The target is acyl carrier protein.

Target sequence: MALSKEEILTGLAEIINEVAGIPTSDVQPEKSFTDDLDVDSLSMVEVVVAAEEKFGVRIPDDEVKNLKTVGDAVDYIANATVSA

Starting nanobody, numbered sequentially along the chain: EVQLVESGGGVVQPGGSLRLSCAASGFTSSTYYTYWYRQAAGIERELIAAIASEGFTGYVDSVKGRFTISRDNSENTMYLQMNSLRAEDTGLYYCAREDGVEDDDGRWVLAEYSWGQGTLVTVSS

Structure prediction before any mutation:
């Protein structure tokens, strides 16, 4: 079953909170990982790995560099879970 | 049987360099994440560097610019180049690896971490 974008956003916010300590309320679709949320490169690897594990999707490095905002990540994950 | 073996640790003066190696054997996945952790006495093991499955790298701030993580897929070996070493870098350094596979339902699943036994780095004057 595909997850809703809201469910994915909620899960990502929890991951980013656990990894980087950012309040879940600050994790909004328009926020940039680097510019708005200050997620550094190591934290970004941790977030990606946690997201792959939580959502059961692969996020190749080439896709990660295209995921500038939280919303980009939500969209990618939503699309990837539909193909199951 | 999967195995990670670290090497390259030793005693070095502040400002010196070391290159750590992590030789992998027995692994079947071609898609994996590689990590270096360090553990100083009395402290929890700290993640300091990572390579994502296709080569994206990350570093904790305290080592950024001084340490470089890399890997050689043809040799199944991962490396940590440590430059400008400081006394605070003293500790036991572990490599770890986490393989990705696709399960029967098509879901991406990450295997449990595999750990090496560690290699000791001592930075002292």
């Amino acid at each position: 079953m595909a997850l809703s974008k809201e469910e994915i956003l909620t899960g990502l916010a929890e991951i980013i909170n656990e990894v980087a300590g950012i309040p879940t309320s600050d994790v909004q679709p328009e926020k940039s990982f680097t510019d708005d949320l200050d997620v550094d490169s190591l934290s970004m690897v941790e977030v990606v790995v946690a997201a792959e594990e939580k959502f059961g999707v692969r996020i190749p490095d080439d896709e990660v560099k295209n995921l500038k905002t939280v919303g980009d990540a939500v969209d990618y994950i939503a699309n990837a879970t539909v193909s199951a | 049987e999967v195995q990670l073996v670290e090497s390259g640790g030793g005693v070095v003066q502040p400002g010196g360099s070391l290159r750590l190696s992590c030789a992998a054997s027995g692994f079947t996945s071609s898609t994996y994440y590689t990590y270096w952790y360090r553990q100083a006495a009395g402290i929890e093991r700290e993640l300091i560097a990572a390579i994502a499955s296709e080569g994206f790298t990350g570093y904790v701030d305290s080592v950024k610019g001084r340490f470089t993580i890399s890997r050689d897929n043809s040799e199944n070996t991962m490396y940590l180049q440590m430059n400008s070493l400081r006394a605070e870098d003293t500790g036991l350094y572990y490599c770890a690896r986490e393989d990705g596979v696709e399960d029967d339902d098509g879901r991406w699943v990450l295997a449990e971490y595999s750990w090496g036994q560690g290699t000791l780095v001592t930075v002292s004057s």

All structures and binding outcomes here are computed predictions, not assay measurements.

Thr31Glu with Glu54Asp: predicted binding deteriorates sharply versus the starting design, which is kept. Binder Glu54 originally forms a salt bridge with target Arg58 and backbone-mediated hydrogen bonds with target Asp61, while binder Thr31 grazes Arg58. The variant has no reliable placement. A shorter aspartate may lose reach, and the extra acid may be unwelcome near target Asp61 and Asp62.

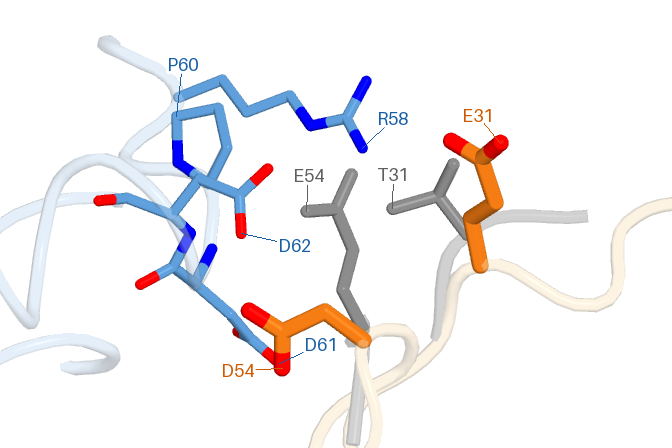
Thr31Glu and Glu54Asp overlaid on the earlier pose, with old side chains gray, new ones orange, and target Arg58, Pro60, Asp61 and Asp62 blue. These views use one predicted model apiece and draw its polar contacts as dashes; the text goes by what most predictions agree on, which may be fewer bonds.

The Gly55Asp, Glu102Phe mutant is expected to bind more tightly than the starting design and becomes the best design so far. In CDR3, Glu102 has no lasting contact, whereas Phe102 lies against target Arg58, whose flat guanidinium group suits aromatic partners. CDR2 rearranges: positions 54 and 55 give up their hydrogen bonds to target Asp61, and Glu54 loses its salt bridge. In exchange, binder Ser53 bonds to that aspartate, and binder Phe56 reaches target Met44 and Val48. Either mutation could drive the gain.

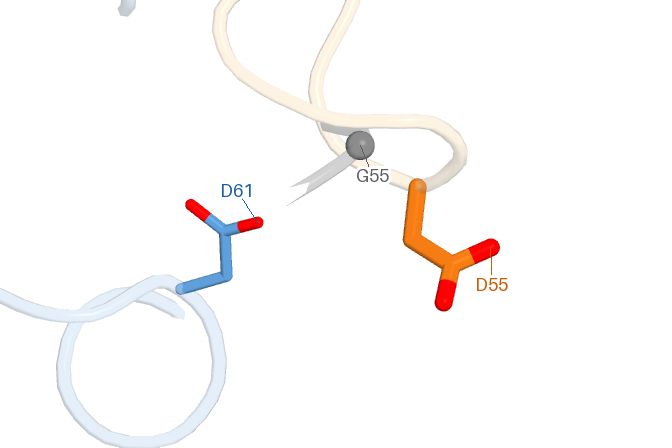
Gly55Asp beside target Asp61.

Following Thr57Ser and Trp108Met, predicted binding is reduced, so neither is kept. Binder Trp108 rests against target Glu52, Val57 and Arg58. Methionine preserves the backbone hydrogen bond to target Gly56 but no longer covers Val57 or Arg58, suggesting that a flexible chain replaces a broad ring poorly. Binder position 57 remains peripheral.

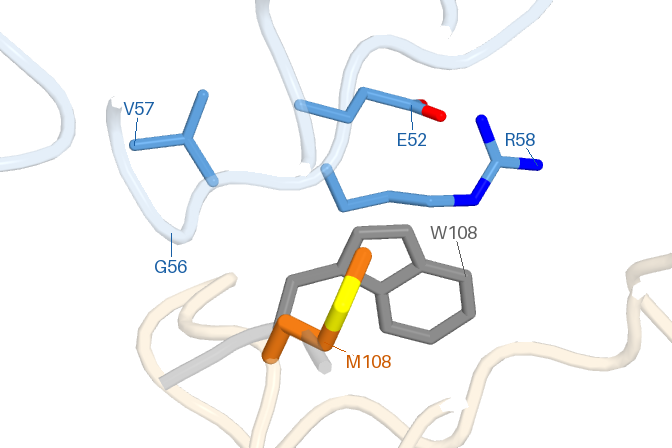
Trp108Met with target Glu52, Gly56, Val57 and Arg58.

Gly106Leu with Trp108Tyr: modelled binding weakens versus the best design so far. Binder Tyr108 contacts target Glu53 and Gly56, abandoning tryptophan's packing partners and its backbone hydrogen bond. Binder Leu106 only brushes Gly56. An aromatic ring at 108 is apparently not sufficient in this pairing.

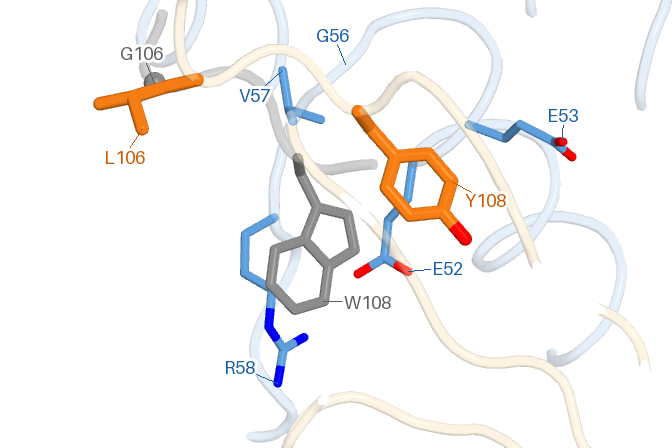
Gly106Leu and Trp108Tyr near target Glu52, Glu53, Gly56 and Arg58.

The Tyr33Phe, Gly58Leu mutant is predicted to bind far less tightly than the best design so far, and no convincing complex emerges. Phenylalanine lacks the hydroxyl that lets binder Tyr33 hydrogen-bond to target Glu52 and Arg58. Leucine may also crowd target Ser41, Leu42 and Val45, which binder Gly58 just reaches.

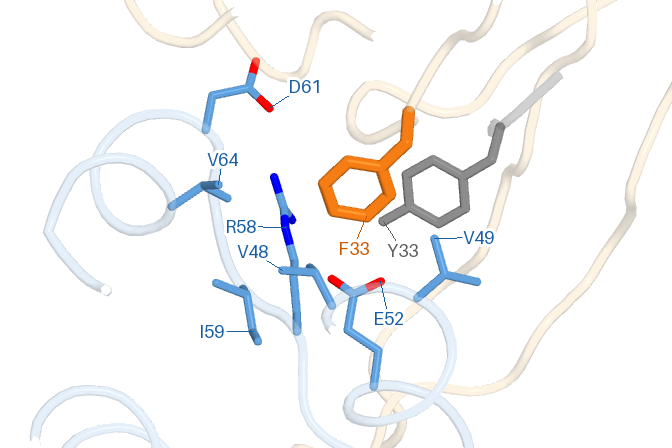
Tyr33Phe among target residues including Val49, Glu52 and Arg58.

Following Thr31Trp and Tyr59Phe, computed binding is essentially unaltered, and the best design so far stays. Binder Trp31 makes fuller contact with target Arg58 than threonine does, while binder position 59 loses its backbone hydrogen bond to target Ser41. The effects may cancel, or both may be small.

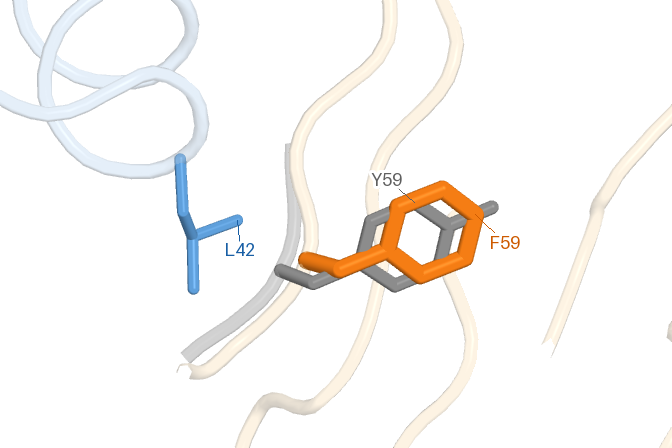
Tyr59Phe beside target Leu42.

Tyr59Asp with Leu110Pro: predicted binding declines versus the best design so far. Binder Asp59 loses the backbone bond to target Ser41 and adds negative charge against an acidic protein. Binder Pro110 still meets target Glu53, as leucine does, although its ring may constrain CDR3 unfavorably.

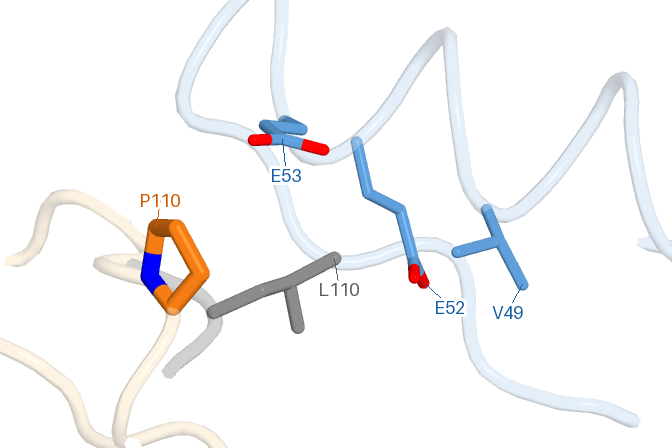
Leu110Pro with target Val49, Glu52 and Glu53.

The Ala50Phe, Arg107Met mutant is expected to bind less well than the best design so far. Binder Phe50 touches target Val45, as alanine already does, and binder Met107 settles against target Gly56. Elsewhere, binder Phe56 trades target Met44 for Asp61, and the bond to target Ser41 disappears. Bulk at 50 may displace its CDR2 neighbors.

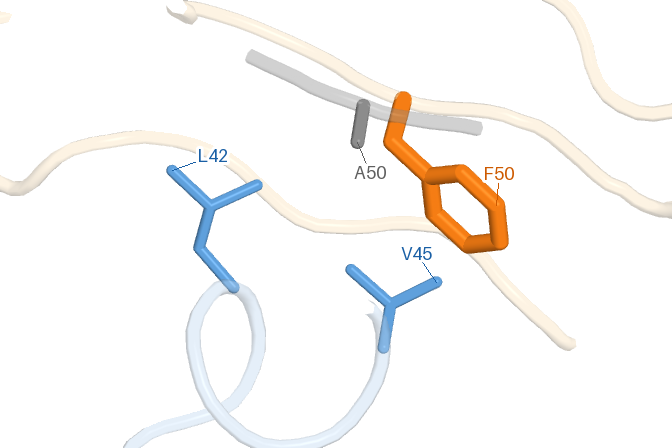
Ala50Phe beside target Leu42 and Val45.

Following Ala50Trp and Arg107Tyr, predicted binding falls far below that of the best design so far, with no dependable bound structure. Binder Arg107 only skims the target beforehand, whereas binder Ala50 sits directly against target Val45. Crowding by the large indole is therefore plausible, though not tested alone.

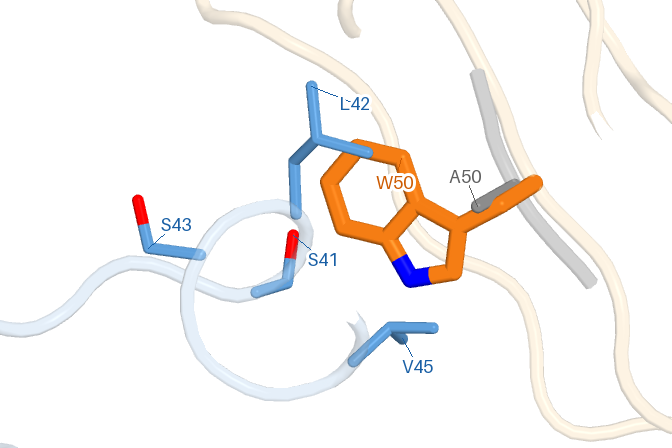
Ala50Trp overlaid on the earlier pose near target Ser41, Leu42 and Val45.

Tyr33Val with Phe56Thr: modelled binding deteriorates greatly versus the best design so far, and the binder cannot be placed with confidence. Valine cannot supply the hydrogen bonds of binder Tyr33. Small, polar threonine probably cannot cover target Met44, Val45, Val48 and Val64, the hydrophobic patch beneath binder Phe56.

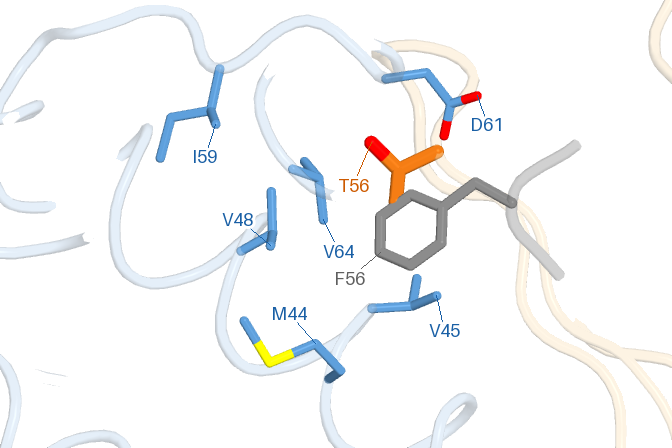
Phe56Thr among target residues including Met44, Val45, Val48 and Val64.

The Thr31Gln, Trp108His mutant is predicted to bind much more weakly than the best design so far. Its placement is too uncertain to read contacts from. Binder Thr31 contributes little contact, so a reasonable suspect is histidine, smaller and more polar than the tryptophan spanning target Glu52, Val57 and Arg58.

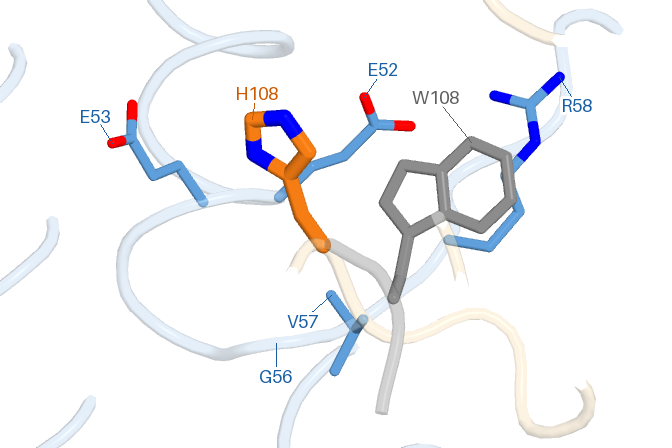
Trp108His near target Glu52, Gly56, Val57 and Arg58.

Following Thr57Tyr and Trp108Ile, computed binding is reduced relative to the best design so far. Binder Ile108 retains only target Glu52 and loses the backbone bond to target Gly56, perhaps because a branched chain cannot lie flat as a ring does. Binder Tyr57, despite its size, still only grazes target Ser41 and Val45.

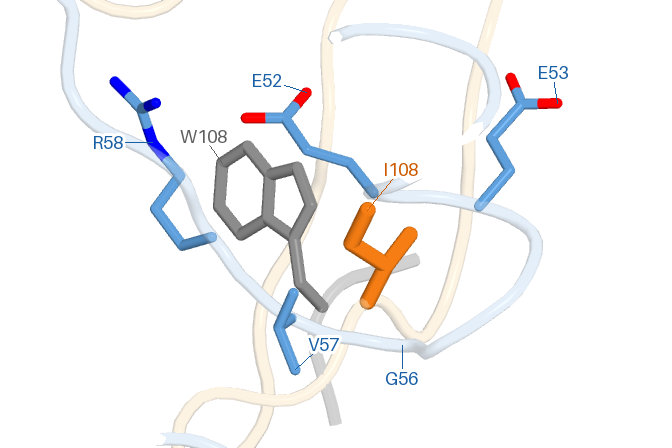
Trp108Ile with target Glu52, Gly56, Val57 and Arg58.

Trp108Ser with Leu110Gly: predicted binding drops steeply versus the best design so far, leaving no trustworthy complex. Together these mutations strip away much of the CDR3 surface that covers target Glu52, Glu53, Val57 and Arg58. Glycine may also loosen the loop.

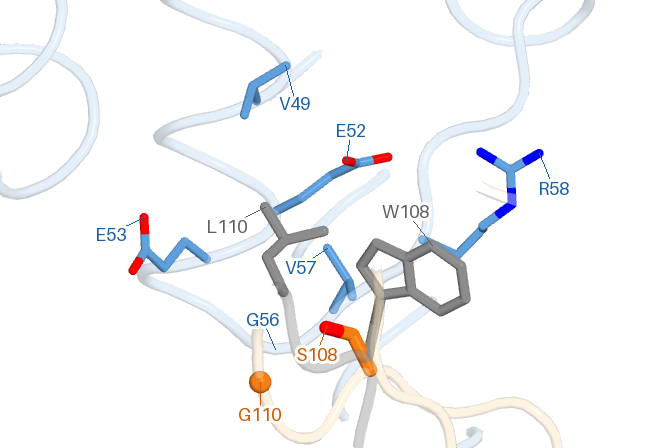
Trp108Ser and Leu110Gly overlaid on the earlier pose near target Val49, Glu52, Glu53 and Arg58.

The Tyr33Lys, Gly58Met mutant is expected to bind far less well than the best design so far and finds no clear binding position. Lysine could in principle pair with target Glu52, but it lacks the ring that binder Tyr33 sets against target Val49 and may repel target Arg58. Methionine adds bulk where glycine may be needed.

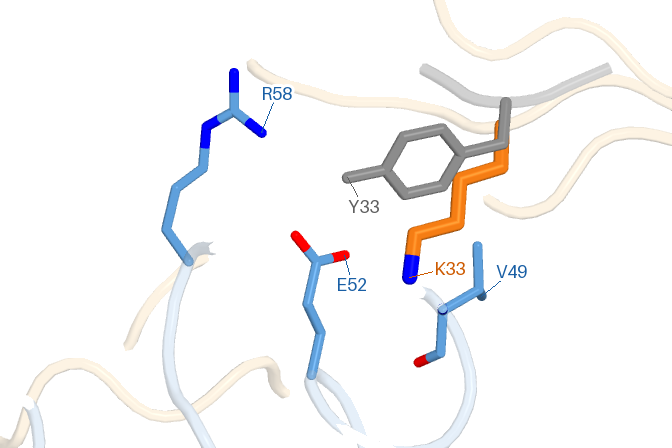
Tyr33Lys overlaid on the earlier pose with target Val49, Glu52 and Arg58.

Following Thr57Leu and Gly58Ile, predicted binding is greatly reduced from the best design so far, and the bound arrangement is unresolved. Both original binder residues lightly touch target Ser41 and Val45. Variants with serine or tyrosine at 57 still give a defined complex, whereas none enlarging binder Gly58 does, suggesting there is little room at 58.

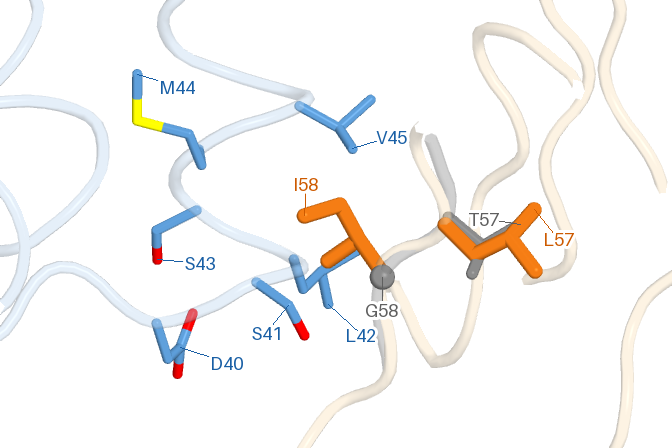
Thr57Leu and Gly58Ile overlaid on the earlier pose along target Asp40 to Val45.

Ser53Arg with Phe56Trp: modelled binding worsens versus the best design so far. Binder Ser53 hydrogen-bonds to target Asp61; arginine forfeits that bond and brings its positive charge close to target Arg58. Binder Trp56 keeps phenylalanine's hydrophobic partners, so the change at 53 seems the likelier cause.

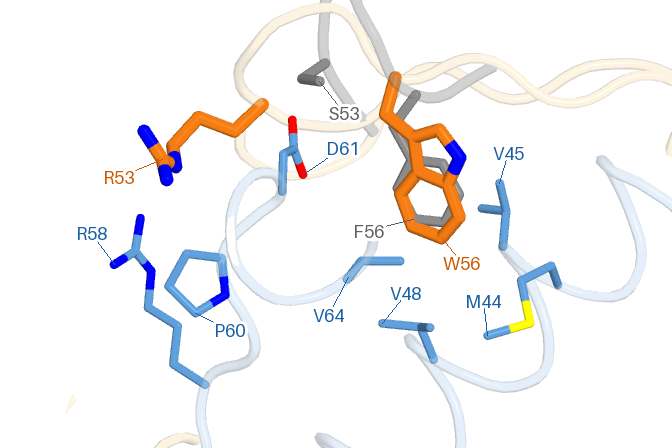
Ser53Arg and Phe56Trp near target Met44, Val45, Arg58 and Asp61.

The Glu98Arg, Trp108Phe mutant is predicted to bind more tightly than the best design so far, and both mutations are carried forward. Binder Glu98 sits near the like-charged target Glu53, and arginine turns that likely repulsion into a salt bridge. Binder Phe108 preserves tryptophan's contacts with target Glu52, Val57 and Arg58, along with the backbone bond to Gly56. Binder Thr31 and Phe56 also gain packing against target Arg58 and Asp61, respectively. The charge reversal is an appealing explanation, but no variant isolates it.

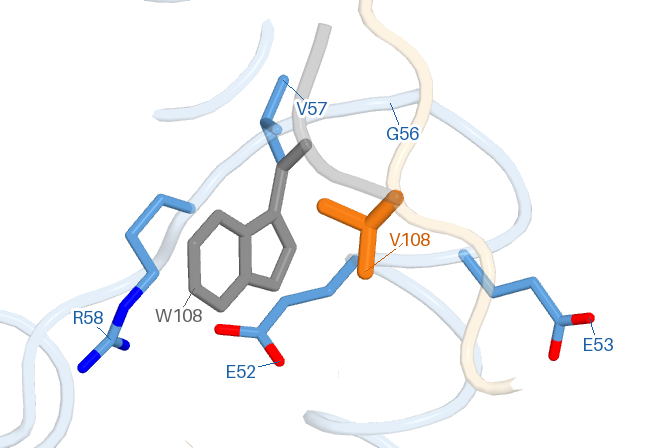
Correction of order: one variant comes before Glu98Arg and Trp108Phe, and is compared with the design that still carries Trp108. Following Thr31Glu and Trp108Val, predicted binding is greatly reduced, and neither is kept. No reliable complex forms. Valine is probably too small to span target Glu52, Val57 and Arg58, and glutamate adds charge of the same sign as the acidic target.



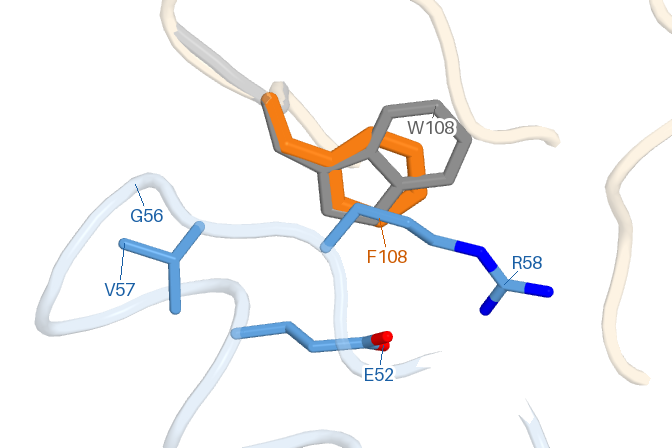
Trp108Phe with target Glu52, Gly56, Val57 and Arg58.

Thr31Ile with Thr57Lys: predicted binding improves over the best design so far, the one carrying Arg98 and Phe108, and both mutations are kept. Binder Ile31 rests against target Arg58 as threonine does, and binder Lys57 still only brushes target Ser41 and Val45. Binder Ser53 loses some packing, and binder Tyr59 its bond to Ser41. These contacts do not explain the gain, though added positive charge may suit this acidic target.

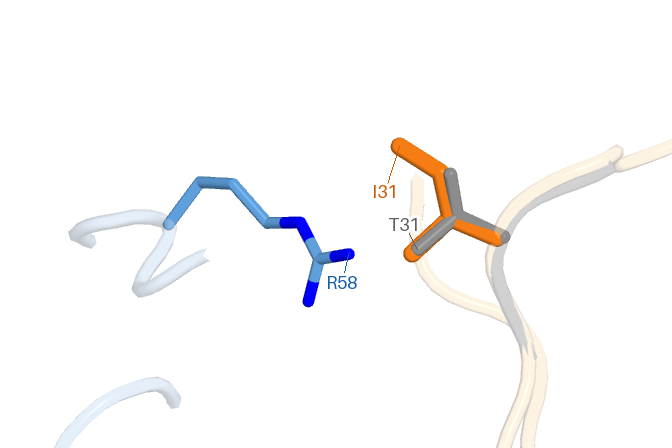
Thr31Ile beside target Arg58.

The best design overall carries Thr31Ile, Gly55Asp, Thr57Lys, Glu98Arg, Glu102Phe and Trp108Phe. It is predicted to bind far better than the starting nanobody, with moderate confidence in the modelled interface.

Final sequence: EVQLVESGGGVVQPGGSLRLSCAASGFTSSIYYTYWYRQAAGIERELIAAIASEDFKGYVDSVKGRFTISRDNSENTMYLQMNSLRAEDTGLYYCARRDGVFDDDGRFVLAEYSWGQGTLVTVSS

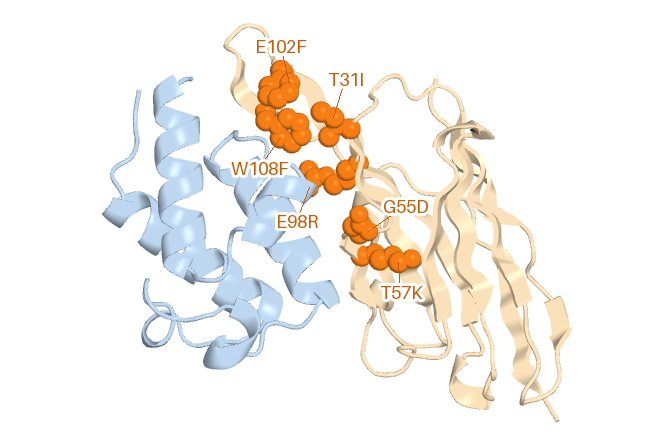
The final complex, with the target pale blue, the binder pale orange and side chains that differ from the start as orange spheres.

The predictions favor a binder built around aromatic anchors. Tyr33 combines packing against target Val49 with hydrogen bonds to target Glu52 and Arg58. Binder Phe56 covers the hydrophobic patch of target Met44, Val45, Val48 and Val64. Phenylalanine or tryptophan at binder position 108 spans target Glu52, Val57 and Arg58 while holding the backbone bond to Gly56.

Around these, the predictions favor nonpolar binder residues: Ile31 and Phe102 against target Arg58, Leu47 against target Leu42 and Glu46, and Leu110 against target Val49 and Glu53. They also favor a small hydrogen-bonding residue at binder position 53 for target Asp61, and a positive one at 98 for target Glu53. On the binder, they argue against bulk at 50 and 58, arginine at 53, and small or aliphatic replacements for the anchors. Because every variant pairs two mutations, each of these single-position preferences remains an inference.